Student: The target is a TusA family sulfurtransferase from Alphaproteobacteria: MQLDVSGHKCPIPVLRLRRIMEKMKPGHYVELKATDMMTLIDIPNFCRETGQKLVHTTETDKYIIFVIEKC

The starting nanobody is: QVQLVETGGGLVQAGGSLRLSCVASGGISRFALMGWFRQAPGKERDFVAGIRIRRGSTYYQDSVKGRFTISRDNAKNTVYLQMNSLKPEDTAVYYCKAENLRTYLPRDEQEVWGRGTLVTVSS

In silico complex, binder last:
């Protein structure tokens, strides 16, 4: 599943991630696409706080891509 | 175990400068990013500045842009925070943080915090 939050700034990306993950079943993945650099702080913190796995983070010239597993 | 040790804090007059250092005992190249946070008495710990270790890109809280500069020296396993034009509102304990950006690892390998160094800016 993909969630594109490009162009949005803190706190919107993490709030949208939280809402979608509340509805997800364990073992499923979300690919979060962001542009706000604050997501490098907020997303790992959200995953630690809620017990989700931040599996991989990739940065391109324009985007930060987070791969997160619902646990 | 990786440990982060901050040095360079102290008392300085408004308008002055300080340089903080954060030495990582196991080296900095294993982390995805490192940065500085600060906590004033009675407040939450706030982000100040960060650096992507491999790419070298930097990012700053708006209130410190143009005054603070984060940098790294891989050979010395050190991340620096150069603080210029200091103001009384910059008074806080400054913490170094290292982040792996992977939360499936043991907690002490996901993120590491230093013990902090006190910066006091007098008017």

Tutor: Nothing here is measured; all structures and effects on binding are model predictions.

Student: Numbering each chain sequentially, the binder's Tyr104 in CDR3 rests against the target's Lys53 and Val55. Does Y104N improve recognition?

Tutor: No, predicted recognition worsens greatly, with no reliable docked arrangement. Small, polar asparagine probably cannot replace the ring's cover over this target strand.

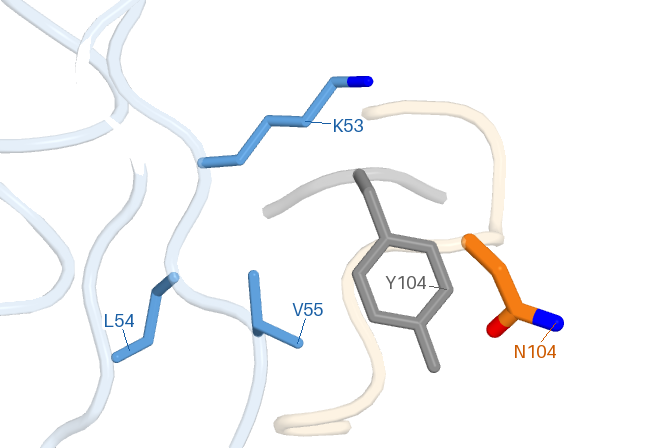
Y104N overlaid on the earlier pose near target Lys53 and Val55, with the old side chain gray, the new orange and target residues blue. Each close-up shows one of several predicted models, with close polar atoms joined by dashes; a bond that most other predictions lack is treated as absent in the text.

Student: The binder's Tyr59 in CDR2 contacts the target's helical Met37 and Leu40. Suppose Y59M were present. Would this be a poorer binder?

Tutor: No, it is predicted to be about as good, so the starting design stays. Methionine keeps the Met37 contact, plausibly being long and hydrophobic enough to substitute. The binder's Leu33 gains target Ile41, while its Thr103 loses some hydrogen bonds.

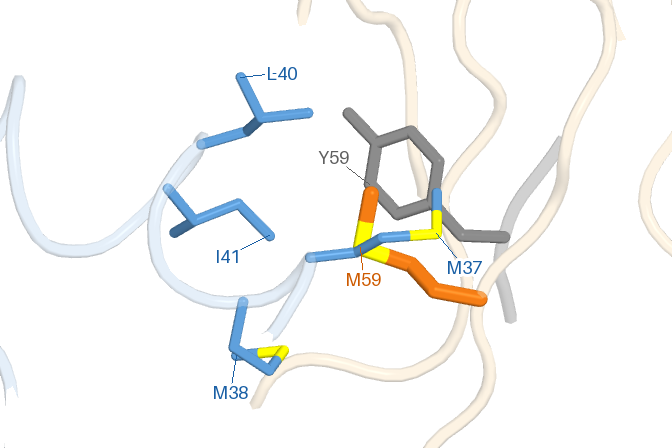
Y59M beside target Met37 and Leu40.

Student: The binder's Arg52 forms a salt bridge with target Glu59, its Arg102 grazes Leu54 and Val55, and its Tyr104 covers Lys53 and Val55. Does binding survive R52P+R102T+Y104R intact?

Tutor: No, predicted binding weakens sharply, and placement is uncertain. Proline cannot form the salt bridge, and arginine at 104 may repel target Lys53, but their effects cannot be separated.

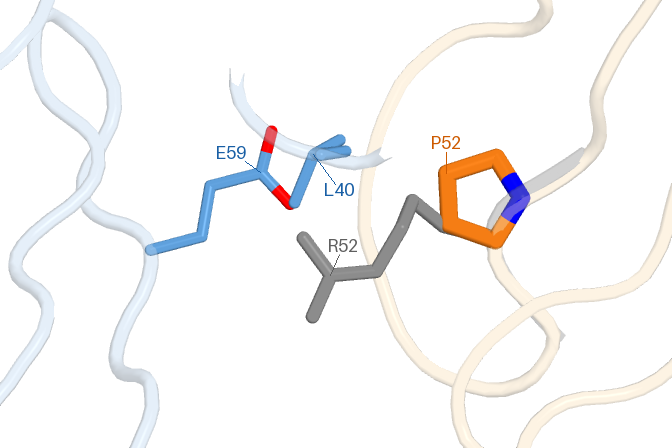
R52P overlaid on the earlier pose near target Leu40 and Glu59.

Student: In CDR3, Leu101 contacts the target's Pro44 and Thr57, Arg102 skims its strand, and Gln110 meets its Arg48. Could L101F+R102L+Q110I give a tighter hold?

Tutor: No, the computed hold is far looser, without a dependable pose. Phenylalanine may crowd the site, and isoleucine offers Arg48 no polar partner.

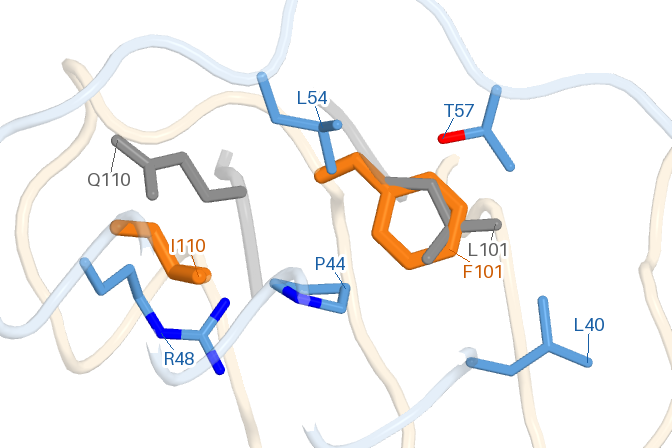
L101F and Q110I with target Pro44, Arg48 and Thr57.

Student: Does R52H+Y59S+Y104I improve recognition? These binder positions meet target Glu59, the Met37 patch and the Lys53 strand, respectively.

Tutor: No, predicted recognition is far worse, and no convincing complex emerges. All three side chains shrink, probably giving up both charge pairing and packing.

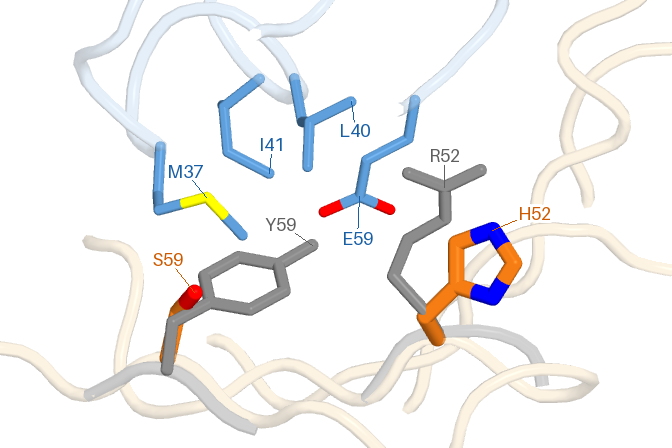
Y59S and R52H overlaid on the earlier pose near target Met37, Leu40 and Glu59.

Student: Suppose Y59T alone replaced the ring against target Met37 and Leu40. Would this be a poorer binder?

Tutor: Yes, a much poorer one in the prediction, with no settled pose. Since methionine is tolerated here, threonine probably lacks reach and hydrophobic surface.

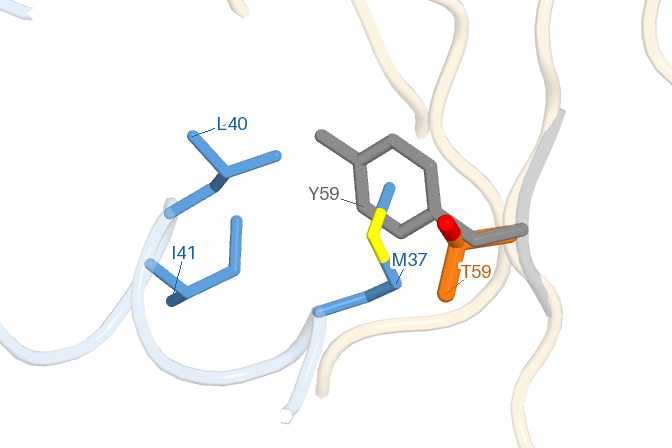
Y59T overlaid on the earlier pose near target Met37 and Leu40.

Student: The binder's Glu99 touches target Pro44 and pairs with Arg48; its Leu101 meets Pro44 and Thr57, and its Tyr104 meets Lys53 and Val55. Does binding survive E99Q+L101F+Y104I intact?

Tutor: No, modelled binding weakens greatly, and docking is unreliable. Neutralizing Glu99 removes a salt bridge, though either other change could be responsible.

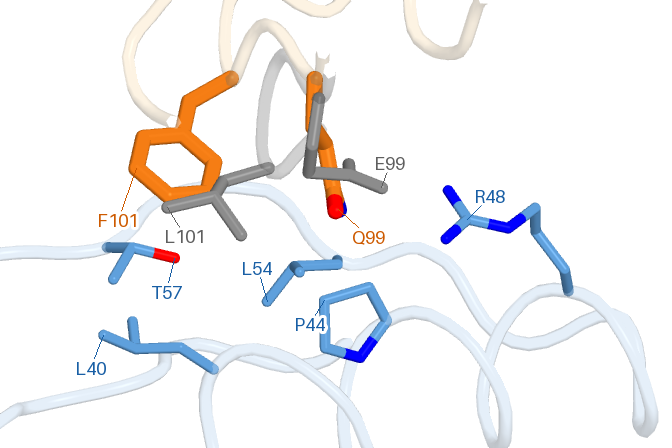
L101F and E99Q overlaid on the earlier pose near target Pro44, Arg48 and Thr57.

Student: In CDR2, Arg55 contacts target Glu59, hydrogen bonds to its backbone and pairs with Asp61. Could R55Y+Y59M+Y104N, also replacing the tyrosines against target Met37 and Lys53, give a tighter hold?

Tutor: Yes, a far tighter predicted hold, making this the best design so far. Tyr55 keeps the hydrogen bond and lies along target Glu59, Thr60 and Asp61. The binder's Met59 touches Met37, while its Asn104 has no stable contact. Y59M alone is neutral and Y104N alone harmful, which points to the new ring's packing, but R55Y is never tested alone.

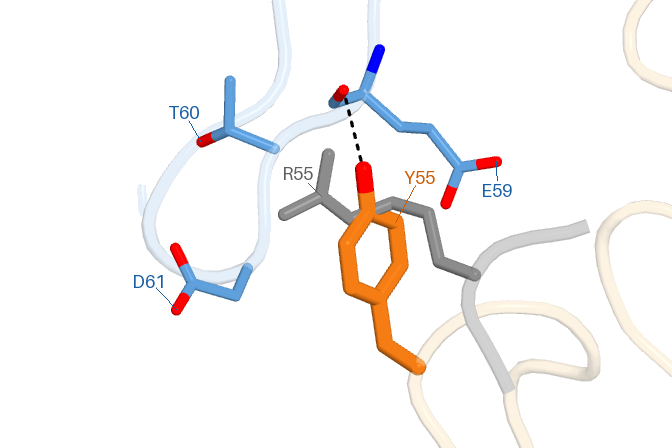
R55Y beside target Glu59, Thr60 and Asp61.

Student: With those changes kept, the binder's Arg52 touches target Met37 and Leu40, pairs with Glu59 and bonds to Thr60's backbone. Its Tyr55 lines that loop, and its Leu101 meets Leu40, Pro44, Thr57 and Glu59. Does R52G+Y55K+L101I improve recognition?

Tutor: No, predicted recognition falls steeply, leaving no trustworthy pose. Losing both the arginine and the ring probably strips CDR2 of its grip, and isoleucine may contribute.

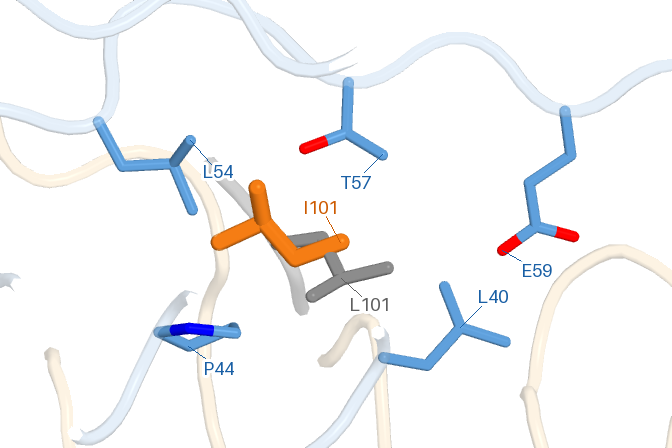
L101I with target Leu40, Pro44, Thr57 and Glu59.

Student: Ala32 in CDR1 only brushes target Glu59. Suppose A32P were present. Would this be a poorer binder?

Tutor: No, a much better one by prediction, and it becomes the best design so far. Proline still only brushes Glu59. Elsewhere, the binder's Gln110 gains a hydrogen bond to target Arg48, and its Leu33 loses Ile41. These contacts hardly explain the gain; proline may stiffen CDR1 in a useful shape.

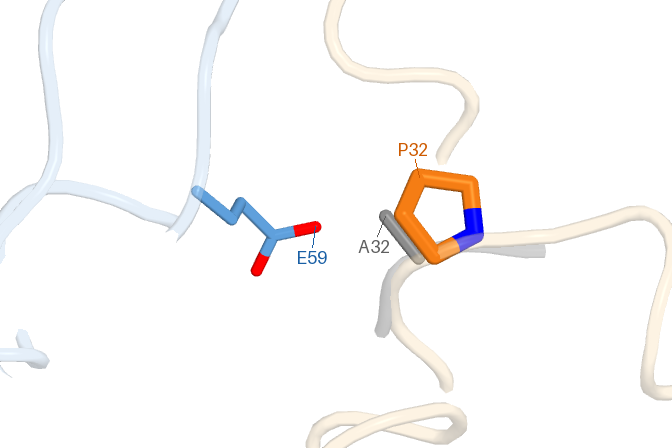
A32P near target Glu59.

Student: Does binding survive R52K intact, given the arginine's contacts with target Met37, Leu40, Glu59 and Thr60?

Tutor: No, predicted binding weakens greatly. Lysine keeps the Glu59 salt bridge but loses the other contacts, and the binder's Tyr55 loses its hydrogen bond. Charge alone seems insufficient: arginine's broad, flat tip can pack and donate several hydrogen bonds.

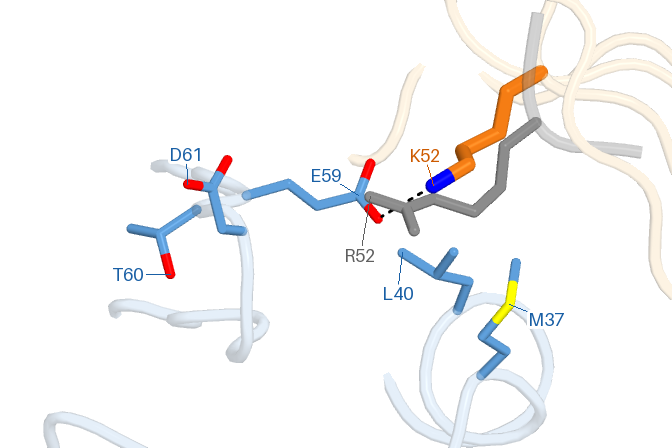
R52K among target Met37, Leu40, Glu59 and Thr60.

Student: The binder's Lys97 sits near the like-charged target Arg48. Its Leu101 now contacts Leu40 and Thr57, with a backbone hydrogen bond to Thr57. Could R52K+K97I+L101Y, again replacing Glu59's arginine partner, give a tighter hold?

Tutor: No, a far looser predicted hold, with no credible pose. R52K is already damaging alone, so any benefit from relieving the repulsion could be hidden.

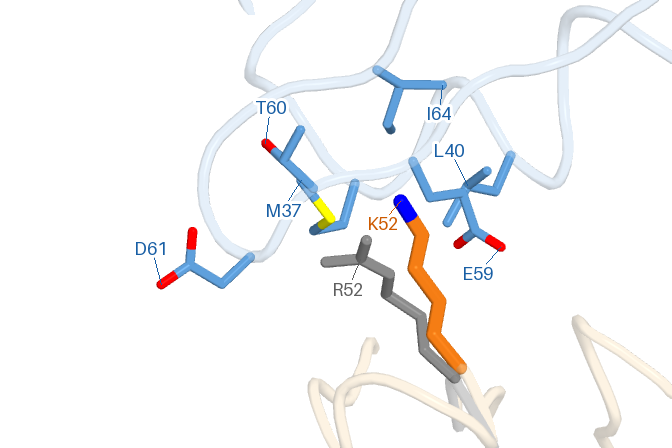
R52K overlaid on the earlier pose near target Met37, Leu40 and Glu59.

Student: The binder's Pro32 grazes target Glu59, its Leu101 meets Leu40 and Thr57, and its Asn104 now touches Lys53. Does P32T+L101E+N104H improve recognition?

Tutor: No, computed recognition is much worse, and the pose is unresolved. This removes the helpful proline and puts an acid near target Leu40 and Glu59; either could hurt.

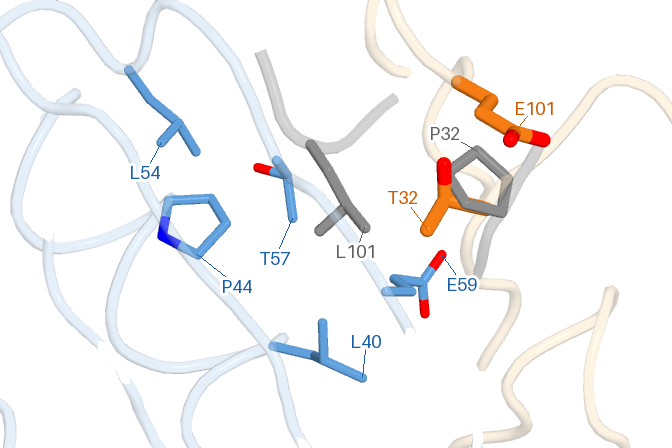
L101E and P32T overlaid on the earlier pose near target Leu40, Thr57 and Glu59.

Student: Suppose L101I alone altered the leucine against target Leu40 and Thr57. Would this be a poorer binder?

Tutor: Yes, a far poorer one in the model. Isoleucine keeps that packing and adds target Pro44 and Leu54, but the backbone bond to Thr57 disappears, as does binder Gln110's bond to Arg48. Branching close to the backbone may displace CDR3.

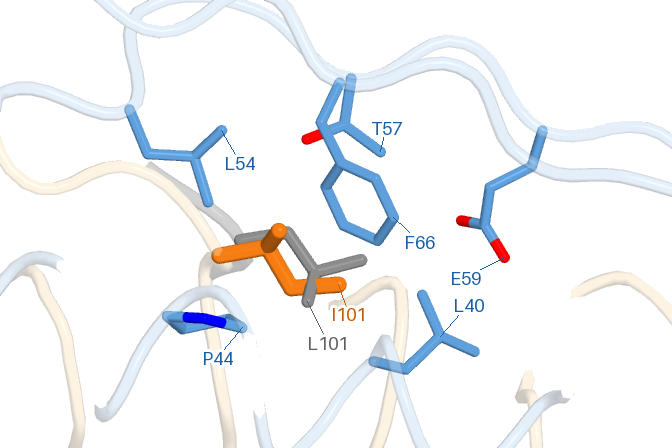
L101I among target Leu40, Pro44, Leu54 and Thr57.

Student: The binder's Glu99 still touches target Pro44 and pairs with Arg48. Does binding survive E99P intact?

Tutor: No, predicted binding drops sharply, with no clear placement. Proline removes the charge and constrains the backbone, and either may matter.

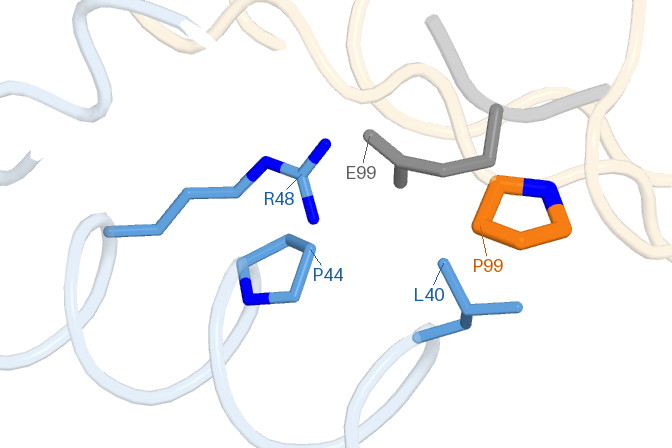
E99P with target Pro44 and Arg48.

Student: Glu111 in CDR3 also forms a salt bridge with target Arg48. Could E111Q give a tighter hold?

Tutor: No, the predicted hold stays similar, and the change is not kept. Glutamine still packs against Arg48 and hydrogen bonds to it, which apparently suffices while the binder's Glu99 supplies a charge.

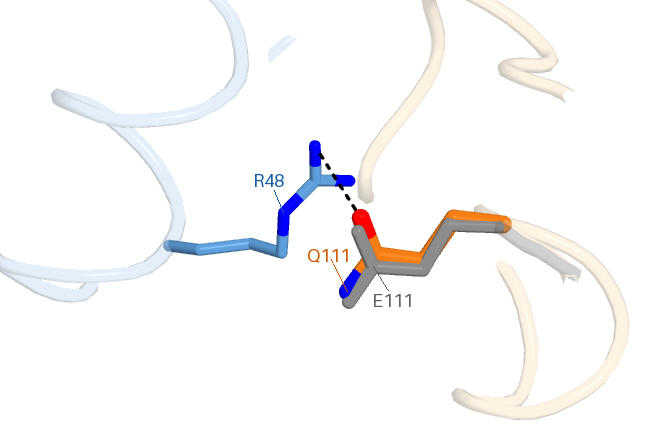
E111Q beside target Arg48.

Student: The binder's Tyr55 lines the target's Glu59 loop, its Glu99 pairs with Arg48, and its Leu101 meets Leu40 and Thr57. Does Y55W+E99R+L101Y improve recognition?

Tutor: No, predicted recognition worsens greatly. Trp55 keeps the packing but loses the hydrogen bond. Arg99 trades the salt bridge for a bond to target Leu40's backbone, and Tyr101 bonds to Glu59 instead of Thr57. Reversing the charge near Arg48 is a plausible cause, but is not isolated.

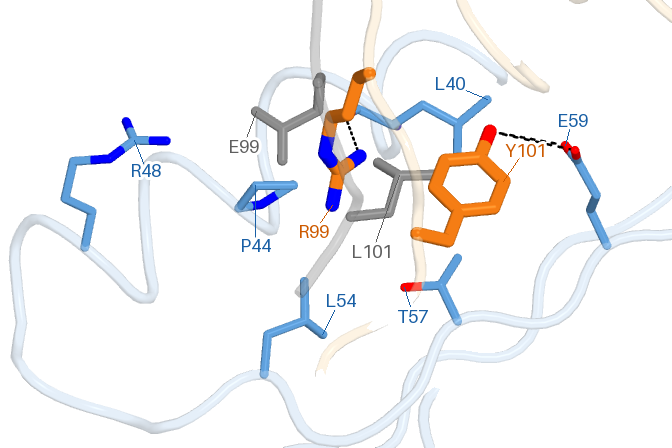
L101Y and E99R among target Leu40, Arg48, Thr57 and Glu59.

Student: Which design is best overall?

Tutor: The one carrying A32P+R55Y+Y59M+Y104N, predicted to bind far better than the start through a confidently modelled interface: QVQLVETGGGLVQAGGSLRLSCVASGGISRFPLMGWFRQAPGKERDFVAGIRIRYGSTMYQDSVKGRFTISRDNAKNTVYLQMNSLKPEDTAVYYCKAENLRTNLPRDEQEVWGRGTLVTVSS

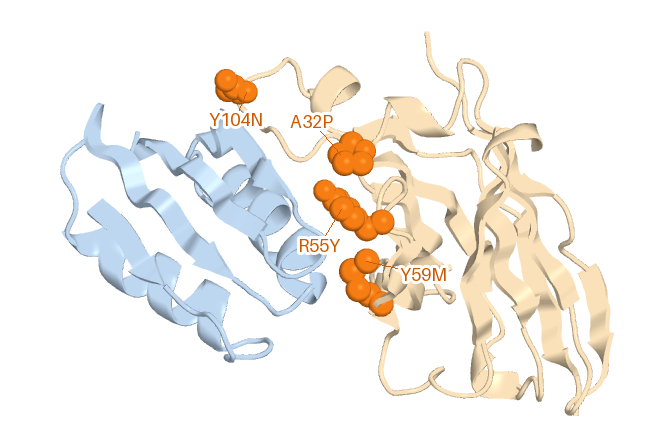
The final complex, with the target pale blue, the binder pale orange and changed side chains as orange spheres.

Student: What does this target want from a binder?

Tutor: The predictions favor hydrophobic cover over the target's Met37, Met38, Leu40 and Ile41, supplied by the binder's Leu33, Phe47 and a methionine or tyrosine at 59. Around target Glu59, they favor arginine at binder position 52, proline at 32 and, on less direct evidence, tyrosine at 55.

In CDR3, they favor leucine at 101 against target Leu40 and Thr57, and glutamate at 99 facing Arg48, while 111 accepts glutamate or glutamine. The binder's Thr103 hydrogen bonds to the backbone of target Gln52 and Leu54, though it is never varied.

They disfavor lysine at binder position 52, threonine at 59, proline at 99 and isoleucine at 101, even when a change looks conservative or adds contacts. Asparagine at 104 fares well only alongside R55Y+Y59M, so it should not be adopted alone.